The target was DNA-directed RNA polymerase subunit Rpo5: MKVIASIDILRHELVPRFRILTEEEKKQVLERFNTTEKKLPRILADDPAVKVLKAKHGDLLEINRNSRIAGESVYYRIVV

The starting binder was a nanobody: QVQLQESGGGLVQAGGSLRLSCAASGRTSGLDIMGWFRQAPGKEREFVTAINWNLGNTNYADSVKGRFTISRDNAKNTAYLQMNSLKPEDTAVYYCAGEADFEGTGYDTELYWGQGTQVTVSS

Here is the predicted structure of the unmutated complex.
């Protein structure tokens, strides 16, 4: 029962919110985390969310989702 | 597909310190988040802390803020929980948790739990 109810709630909350970062925002994220595009986790251009956003190869996506461990969390993915 | 193994639990006096480890094995390339939960007898499992595996940012329950520190060593696929200024109220089984996103979409993630390690804080 709890597992079923938790899954139903999480389905509603598991729709991640994607945003394509501007070039300036992308630069700021890479600098803030002292990282490069090559080191970031990837998302494929064929992903349904990428297609809906009309994101292109090389775009950096900001993903807001509700983690079952950490709660509301921000993630970044590079489109490939 | 991911296995988590805790270690470092034990008996300690109030005011003391312990360091827990959580070693991840298996398909660890998909790990996004590692964290710690705890469960005291007769209580529900509660959140303690979490770390973003790739970015390193952390988040803490109010009850442990300033006393506990989570960290990770990505080369060893291991998360650590440094517990200082321990109180009897910290007595619990501590569980490591991991959340993995193997497809990279954020849409369908997998949640993994360790077996737990007992921490007992005597007064």
């Amino acid at each position: 029962m709890k597992v079923i109810a938790s899954i139903d709630i999480l389905r509603h909350e598991l729709v991640p919110r994607f945003r394509i970062l501007t070039e300036e925002e992308k630069k700021q994220v890479l600098e803030r985390f002292n990282t490069t595009e090559k080191k970031l986790p990837r998302i494929l251009a064929d992903d349904p969310a990428v297609k809906v956003l009309k994101a292109k190869h090389g775009d950096l996506l900001e993903i807001n989702r509700n983690s079952r461990i950490a709660g509301e969390s921000v993630y970044y993915r590079i489109v490939v | 597909q991911v296995q988590l193994q805790e270690s470092g639990g034990g008996l300690v006096q109030a005011g003391g310190s312990l360091r827990l480890s959580c070693a991840a094995s298996g398909r660890t390339s998909g790990l996004d988040i590692m964290g710690w939960f705890r469960q005291a007898p007769g209580k529900e499992r509660e959140f303690v802390t979490a770390i973003n595996w790739n970015l390193g940012n952390t988040n803490y329950a109010d009850s442990v803020k300033g006393r506990f520190t989570i960290s990770r060593d990505n080369a060893k696929n291991t998360a650590y929980l440094q517990m200082n200024s321990l109180k009897p109220e910290d007595t619990a089984v501590y569980y490591c948790a991991g959340e993995a996103d193997f497809e990279g979409t954020g849409y369908d993630t997998e949640l993994y739990w360790g077996q737990g390690t007992q921490v007992t804080v005597s007064s």

The site centred on Rpo5's Ser67–Ala70 loop and the neighbouring strands bearing Arg65, Tyr75 and Arg77. Binder Ile33, Phe37, Phe47, Ala97 and Leu111 surrounded target Ile69, while binder Asp32, Glu99 and Asp101 paired with target arginines. Numbering is sequential along each chain and follows no antibody scheme. All structures and outcomes here were computed from models of the interface, not measured.

Trial 1 combined G35D and Y107Q and was predicted to weaken binding. Binder Gly35 in CDR1 had grazed target Ile69, and Tyr107 in CDR3 had rested on target Pro16. The variant could not be placed reliably, but a charge beside Ile69 or the lost aromatic ring may have been costly.

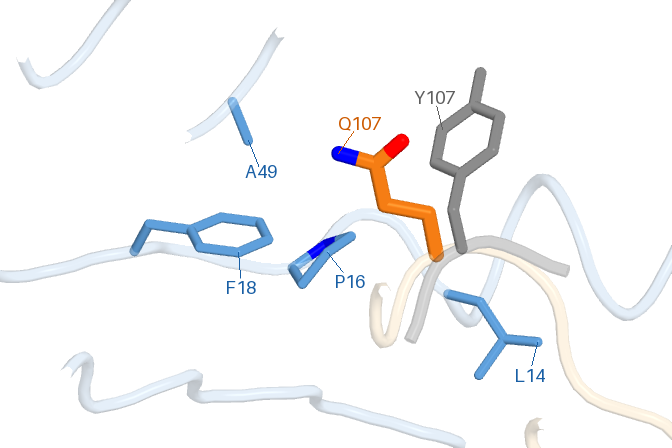
Y107Q near target Pro16 and Phe18, with the old side chain gray, the new one orange and target residues blue. Only one of the repeated predictions is pictured each time, with dashes for its possible hydrogen bonds; the discussion ignores those that don't recur across predictions.

Trial 2, D32E with T105S, gave a better predicted binder and became the incumbent, the best design so far. In CDR1, Glu32 kept aspartate's salt bridges to target Arg65 and Arg77 and its packing on Tyr75. In CDR3, Ser105 only brushed target Phe18, Ile43 and Asp47, whereas threonine had packed against Asp47. The longer acid may have reached the arginines more comfortably, though neither mutation was tested alone.

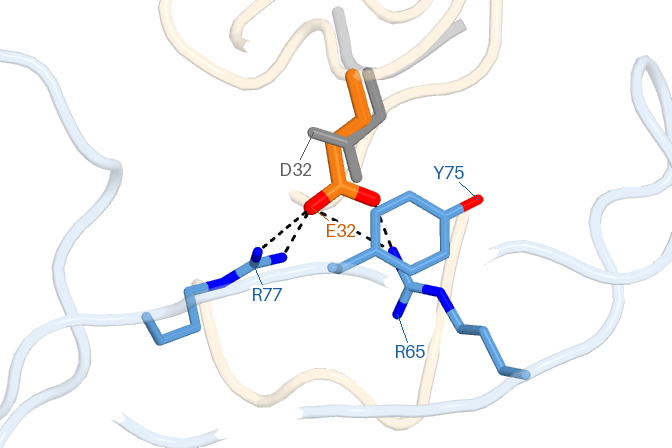
D32E beside target Arg65, Tyr75 and Arg77.

Trial 3, E99I, was predicted to weaken binding greatly. Glu99 in CDR3 had hydrogen-bonded to target Ser67 and the Arg68 backbone, formed a salt bridge with Arg68, and lain against Ser67 and Ile69. No dependable pose emerged, but an isoleucine side chain can make none of those polar bonds, which probably explained the loss.

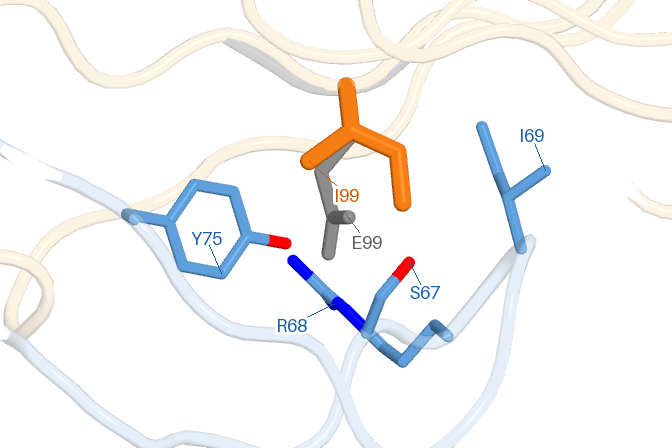
E99I laid onto the earlier design's pose, beside target Ser67, Arg68 and Ile69.

Trial 4 made L55I and N57S in CDR2, and predicted binding was about unchanged, so neither was kept. Ile55 packed against target Phe33 and Tyr76 as leucine had, and Ser57 gave up only asparagine's faint contact with Phe33. A hydrophobic side chain of equal size apparently served this aromatic patch similarly.

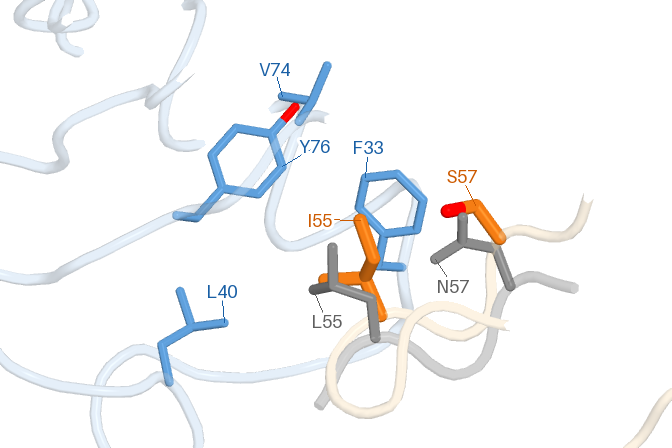
L55I and N57S near target Phe33, Val74 and Tyr76.

Trial 5 paired I33S with the reversion S105T and produced a poorer predicted binder, with an uncertain pose. Binder Ile33 in CDR1 had covered target Ile69, Ala70 and Tyr75, a span serine was probably too short to reach. Undoing part of trial 2 may also have contributed.

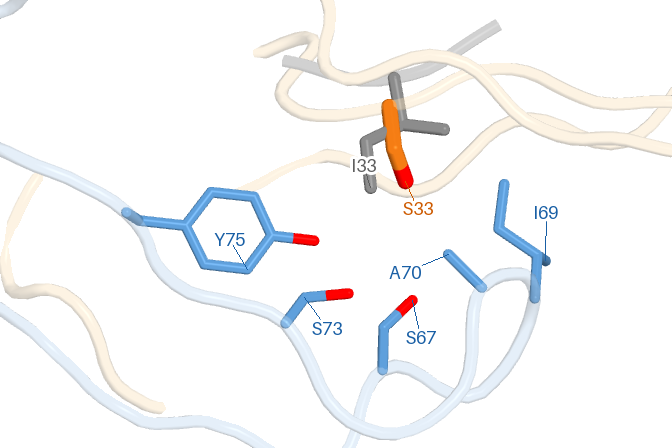
I33S among target Ile69, Ala70 and Tyr75.

Trial 6, I33Q alone, was predicted to strengthen binding greatly and was carried forward. Gln33 retained packing on target Ile69 and Tyr75, traded Ala70 for Ser67, and added hydrogen bonds to Ser73 and Tyr75. Binder Asp101 also gained a backbone hydrogen bond to target Arg77. Glutamine seemed to suit this mixed surface because its carbon stem could pack while its polar tip reached the target's hydroxyl-bearing residues.

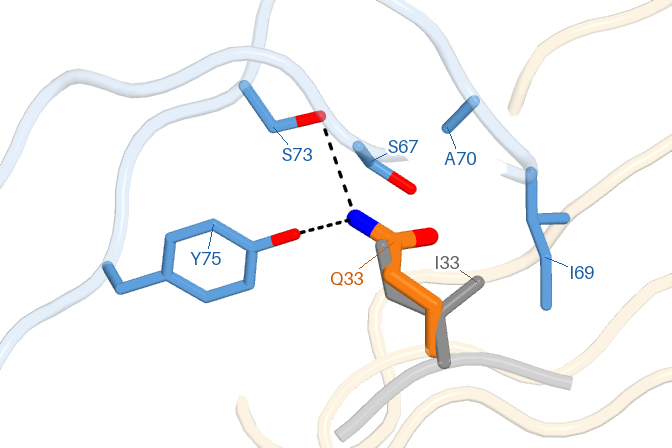
I33Q among target Ser67, Ile69, Ser73 and Tyr75.

Trial 7, Q33E with N52D, was expected to give a much weaker binder. Glu33 hydrogen-bonded to target Ser67 and Tyr75 but not Ser73, and Asp52 in CDR2 lost asparagine's hydrogen bond to the target Val74 backbone. Despite some new packing elsewhere, binder Glu99 also lost its salt bridge to Arg68. Replacing two amides with acids removed hydrogen-bond donors and may have crowded negative charges together.

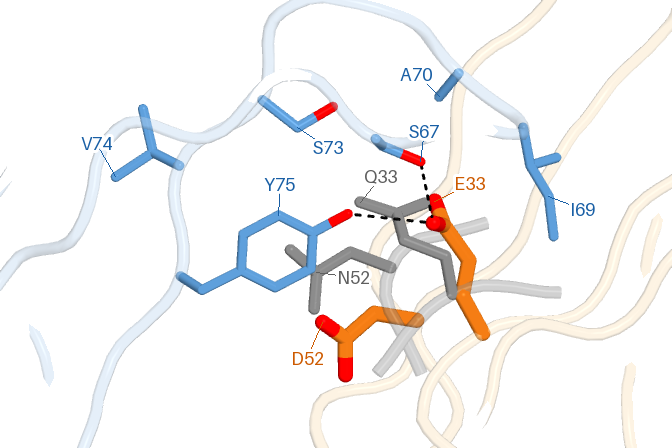
Q33E and N52D near target Ser67, Ser73, Val74 and Tyr75.

Trial 8, N59S with E110D, left predicted binding much the same, and the incumbent stayed. Before and after, binder position 59 in CDR2 only skimmed target Ala70, and position 110 in CDR3 only skimmed Arg68, suggesting peripheral roles. Elsewhere, binder Asp101 lost its Arg65 salt bridge and its backbone bond to Arg77, perhaps offset by a new bond from the binder's Gly106 backbone to Arg65.

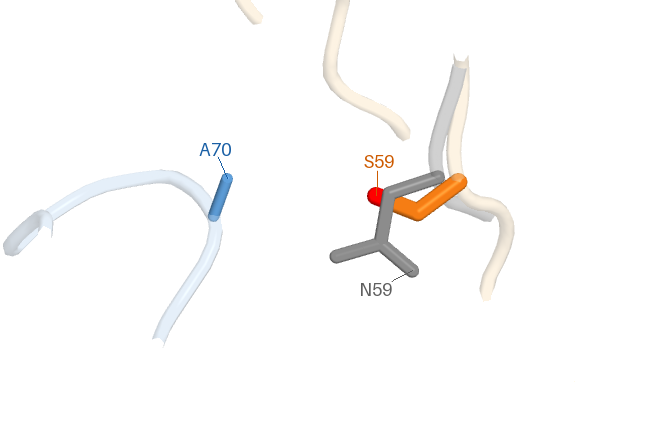
N59S beside target Ala70.

Trial 9 tested Q33E alone and yielded a comparable predicted binder, which was not adopted. Glu33 packed on target Ile69 and Ala70 and kept the hydrogen bond to Tyr75, though not that to Ser73. Among other shifts, binder Asn52 lost its bond to target Val74, while Glu99 gained a salt bridge to target Arg65. Since the acid was tolerated here, the loss in trial 7 pointed to N52D or to the two acids together.

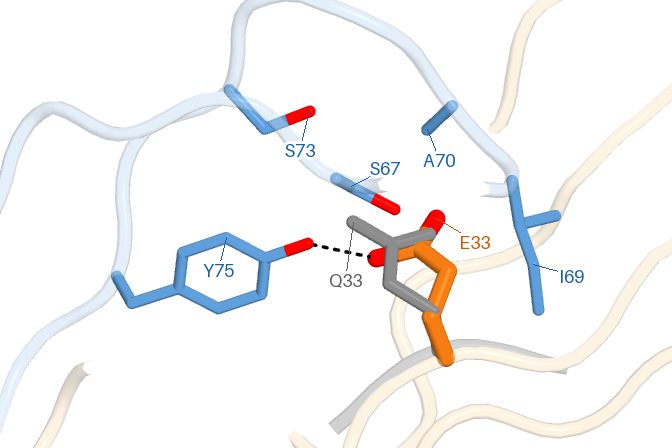
Q33E among target Ile69, Ala70, Ser73 and Tyr75.

Trial 10, E99L, made a far poorer predicted binder that could not be positioned with confidence. Leucine branches differently from isoleucine but equally lacks a carboxylate for target Ser67 and Arg68. The shared problem was therefore more likely chemistry than branching.

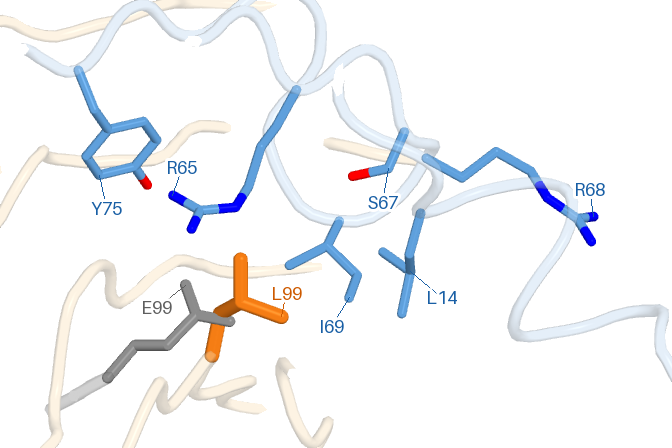
E99L near target Arg65, Ser67, Arg68 and Ile69.

Trial 11 introduced A97W and G98F and was predicted to weaken binding sharply. At the base of CDR3, Ala97 had sat against target Ile69, with Gly98 just within reach of it. The new arrangement was uncertain, but two bulky rings may have left no room for the target loop or distorted CDR3.

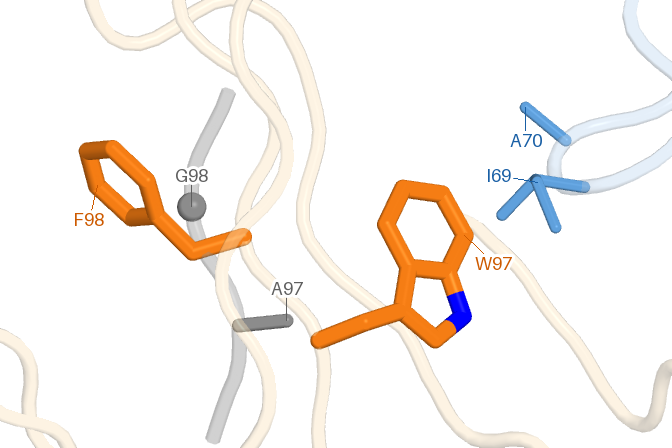
A97W and G98F beside target Ile69 and Ala70.

Trial 12, Y107L with E110W, was expected to give a far weaker binder. Binder Tyr107 had lain on target Pro16, and Glu110 had been at the fringe of Arg68. Aromatic rings pack well against proline, so losing one was a plausible cost. Without a trustworthy pose, however, tryptophan's bulk or the lost charge could equally have been responsible.

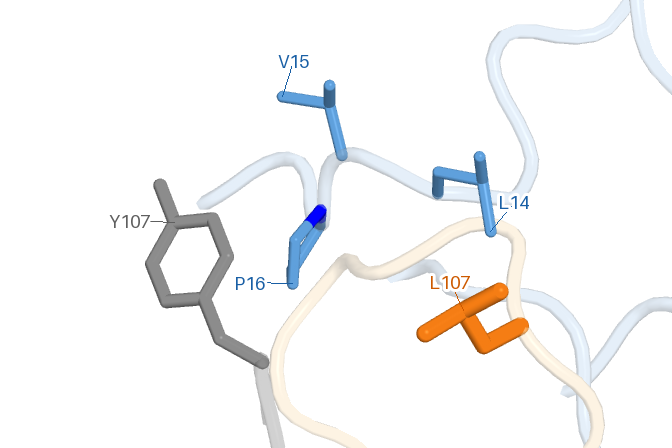
Y107L laid onto the earlier design's pose, near target Leu14, Val15 and Pro16.

In trial 13, N57H and D101T were predicted to weaken binding greatly. Binder His57 packed more fully on target Phe33, but Thr101 in CDR3 scarcely reached Arg77, whereas aspartate had formed salt bridges with target Arg65 and Arg77 and a backbone bond to Arg77. Losing the acid was the likelier cause, although other contacts shifted and neither mutation was isolated.

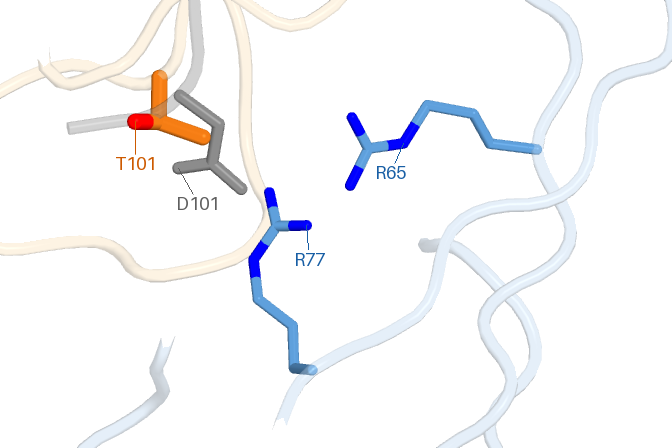
D101T beside target Arg65 and Arg77.

Trial 14, Q33S with L55V, gave a much poorer predicted binder with no reliable placement. Both side chains became shorter. Serine probably could not reproduce glutamine's bonds to target Ser73 and Tyr75, and valine offered less surface to target Phe33 and Tyr76.

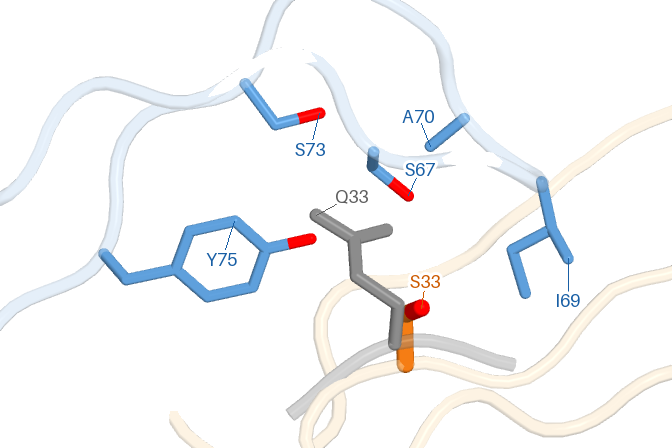
Q33S among target Ser67, Ile69, Ser73 and Tyr75.

Trial 15 made E103S and T109S in CDR3, was predicted to strengthen binding, and became the incumbent. Ser103 lost glutamate's marginal contact with target Asp47, while Ser109 kept the backbone hydrogen bond to target Arg68. Binder Glu99 gained packing on Arg68, and Gly106 a backbone bond to Arg65. In exchange, binder Gln33 stopped packing on Ile69, and Asp101 lost its Arg65 salt bridge and its backbone bond to Arg77. These mixed changes did not clearly explain the gain, though reduced repulsion near Asp47 was one possibility.

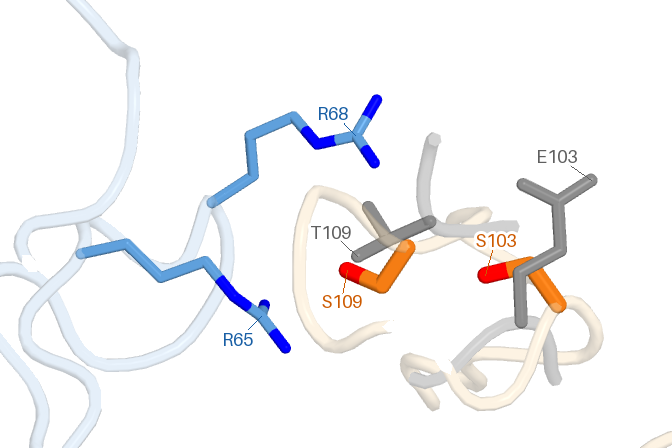
T109S and E103S with target Arg65 and Arg68.

Trial 16, E99V, was expected to give a much weaker binder, and its pose was unresolved. Like isoleucine and leucine, valine could not supply glutamate's polar bonds to target Ser67 and Arg68, which reinforced the inference that they anchored the loop.

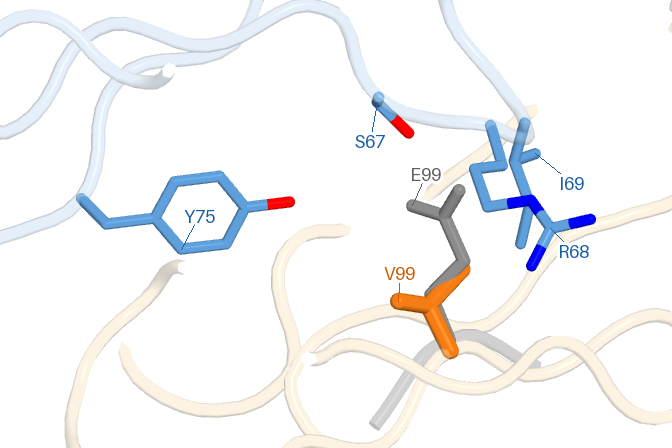
E99V beside target Ser67, Arg68 and Ile69.

Trial 17, L55V alone, was predicted to weaken binding greatly. Binder Leu55 had packed on target Phe33, Val74 and Tyr76, and valine kept only the two aromatic contacts. Isoleucine, also branched near the backbone, had been tolerated in an earlier design, so valine's smaller size was the likelier problem.

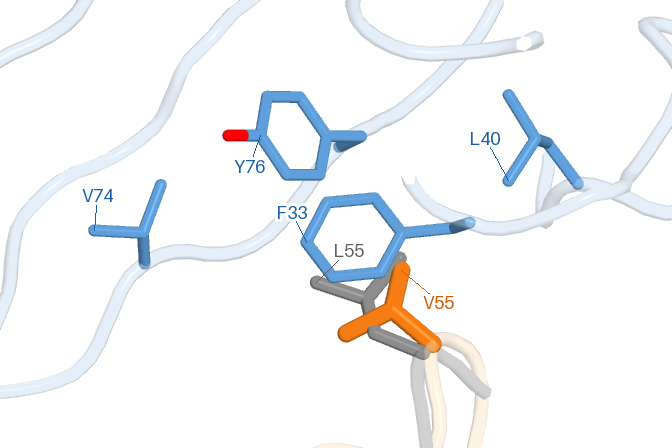
L55V near target Phe33, Val74 and Tyr76.

The best design came from trial 15 and carried D32E, I33Q, E103S, T105S and T109S. It was a far better predicted binder than the start, with a confidently modelled interface: QVQLQESGGGLVQAGGSLRLSCAASGRTSGLEQMGWFRQAPGKEREFVTAINWNLGNTNYADSVKGRFTISRDNAKNTAYLQMNSLKPEDTAVYYCAGEADFSGSGYDSELYWGQGTQVTVSS

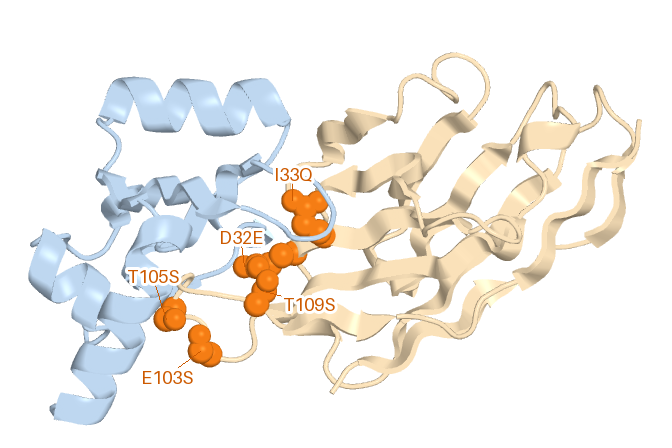
The final complex, with the target pale blue, the binder pale orange and side chains that differ from the start as orange spheres.

The predictions favored acids facing Rpo5's arginines: binder Glu99 at target Ser67 and Arg68, Glu32 at Arg65 and Arg77, and Asp101 at Arg77. At binder position 33 they favored a long polar side chain able to hydrogen-bond to target Tyr75, and at position 55 a leucine-sized hydrophobe against target Phe33 and Tyr76. The favored design also kept binder Phe37, Ala97 and Leu111 around target Ile69, Asn52 at the target Val74 backbone, and Tyr107 on target Pro16 and Phe18.

The clearest things to avoid were aliphatic residues at binder position 99 and valine at 55. With less certainty, because they came in pairs, the predictions also disfavored serine at 33, acids at 35 and 52, bulky rings at 97, 98 and 110, and loss of the acid at 101 or the ring at 107.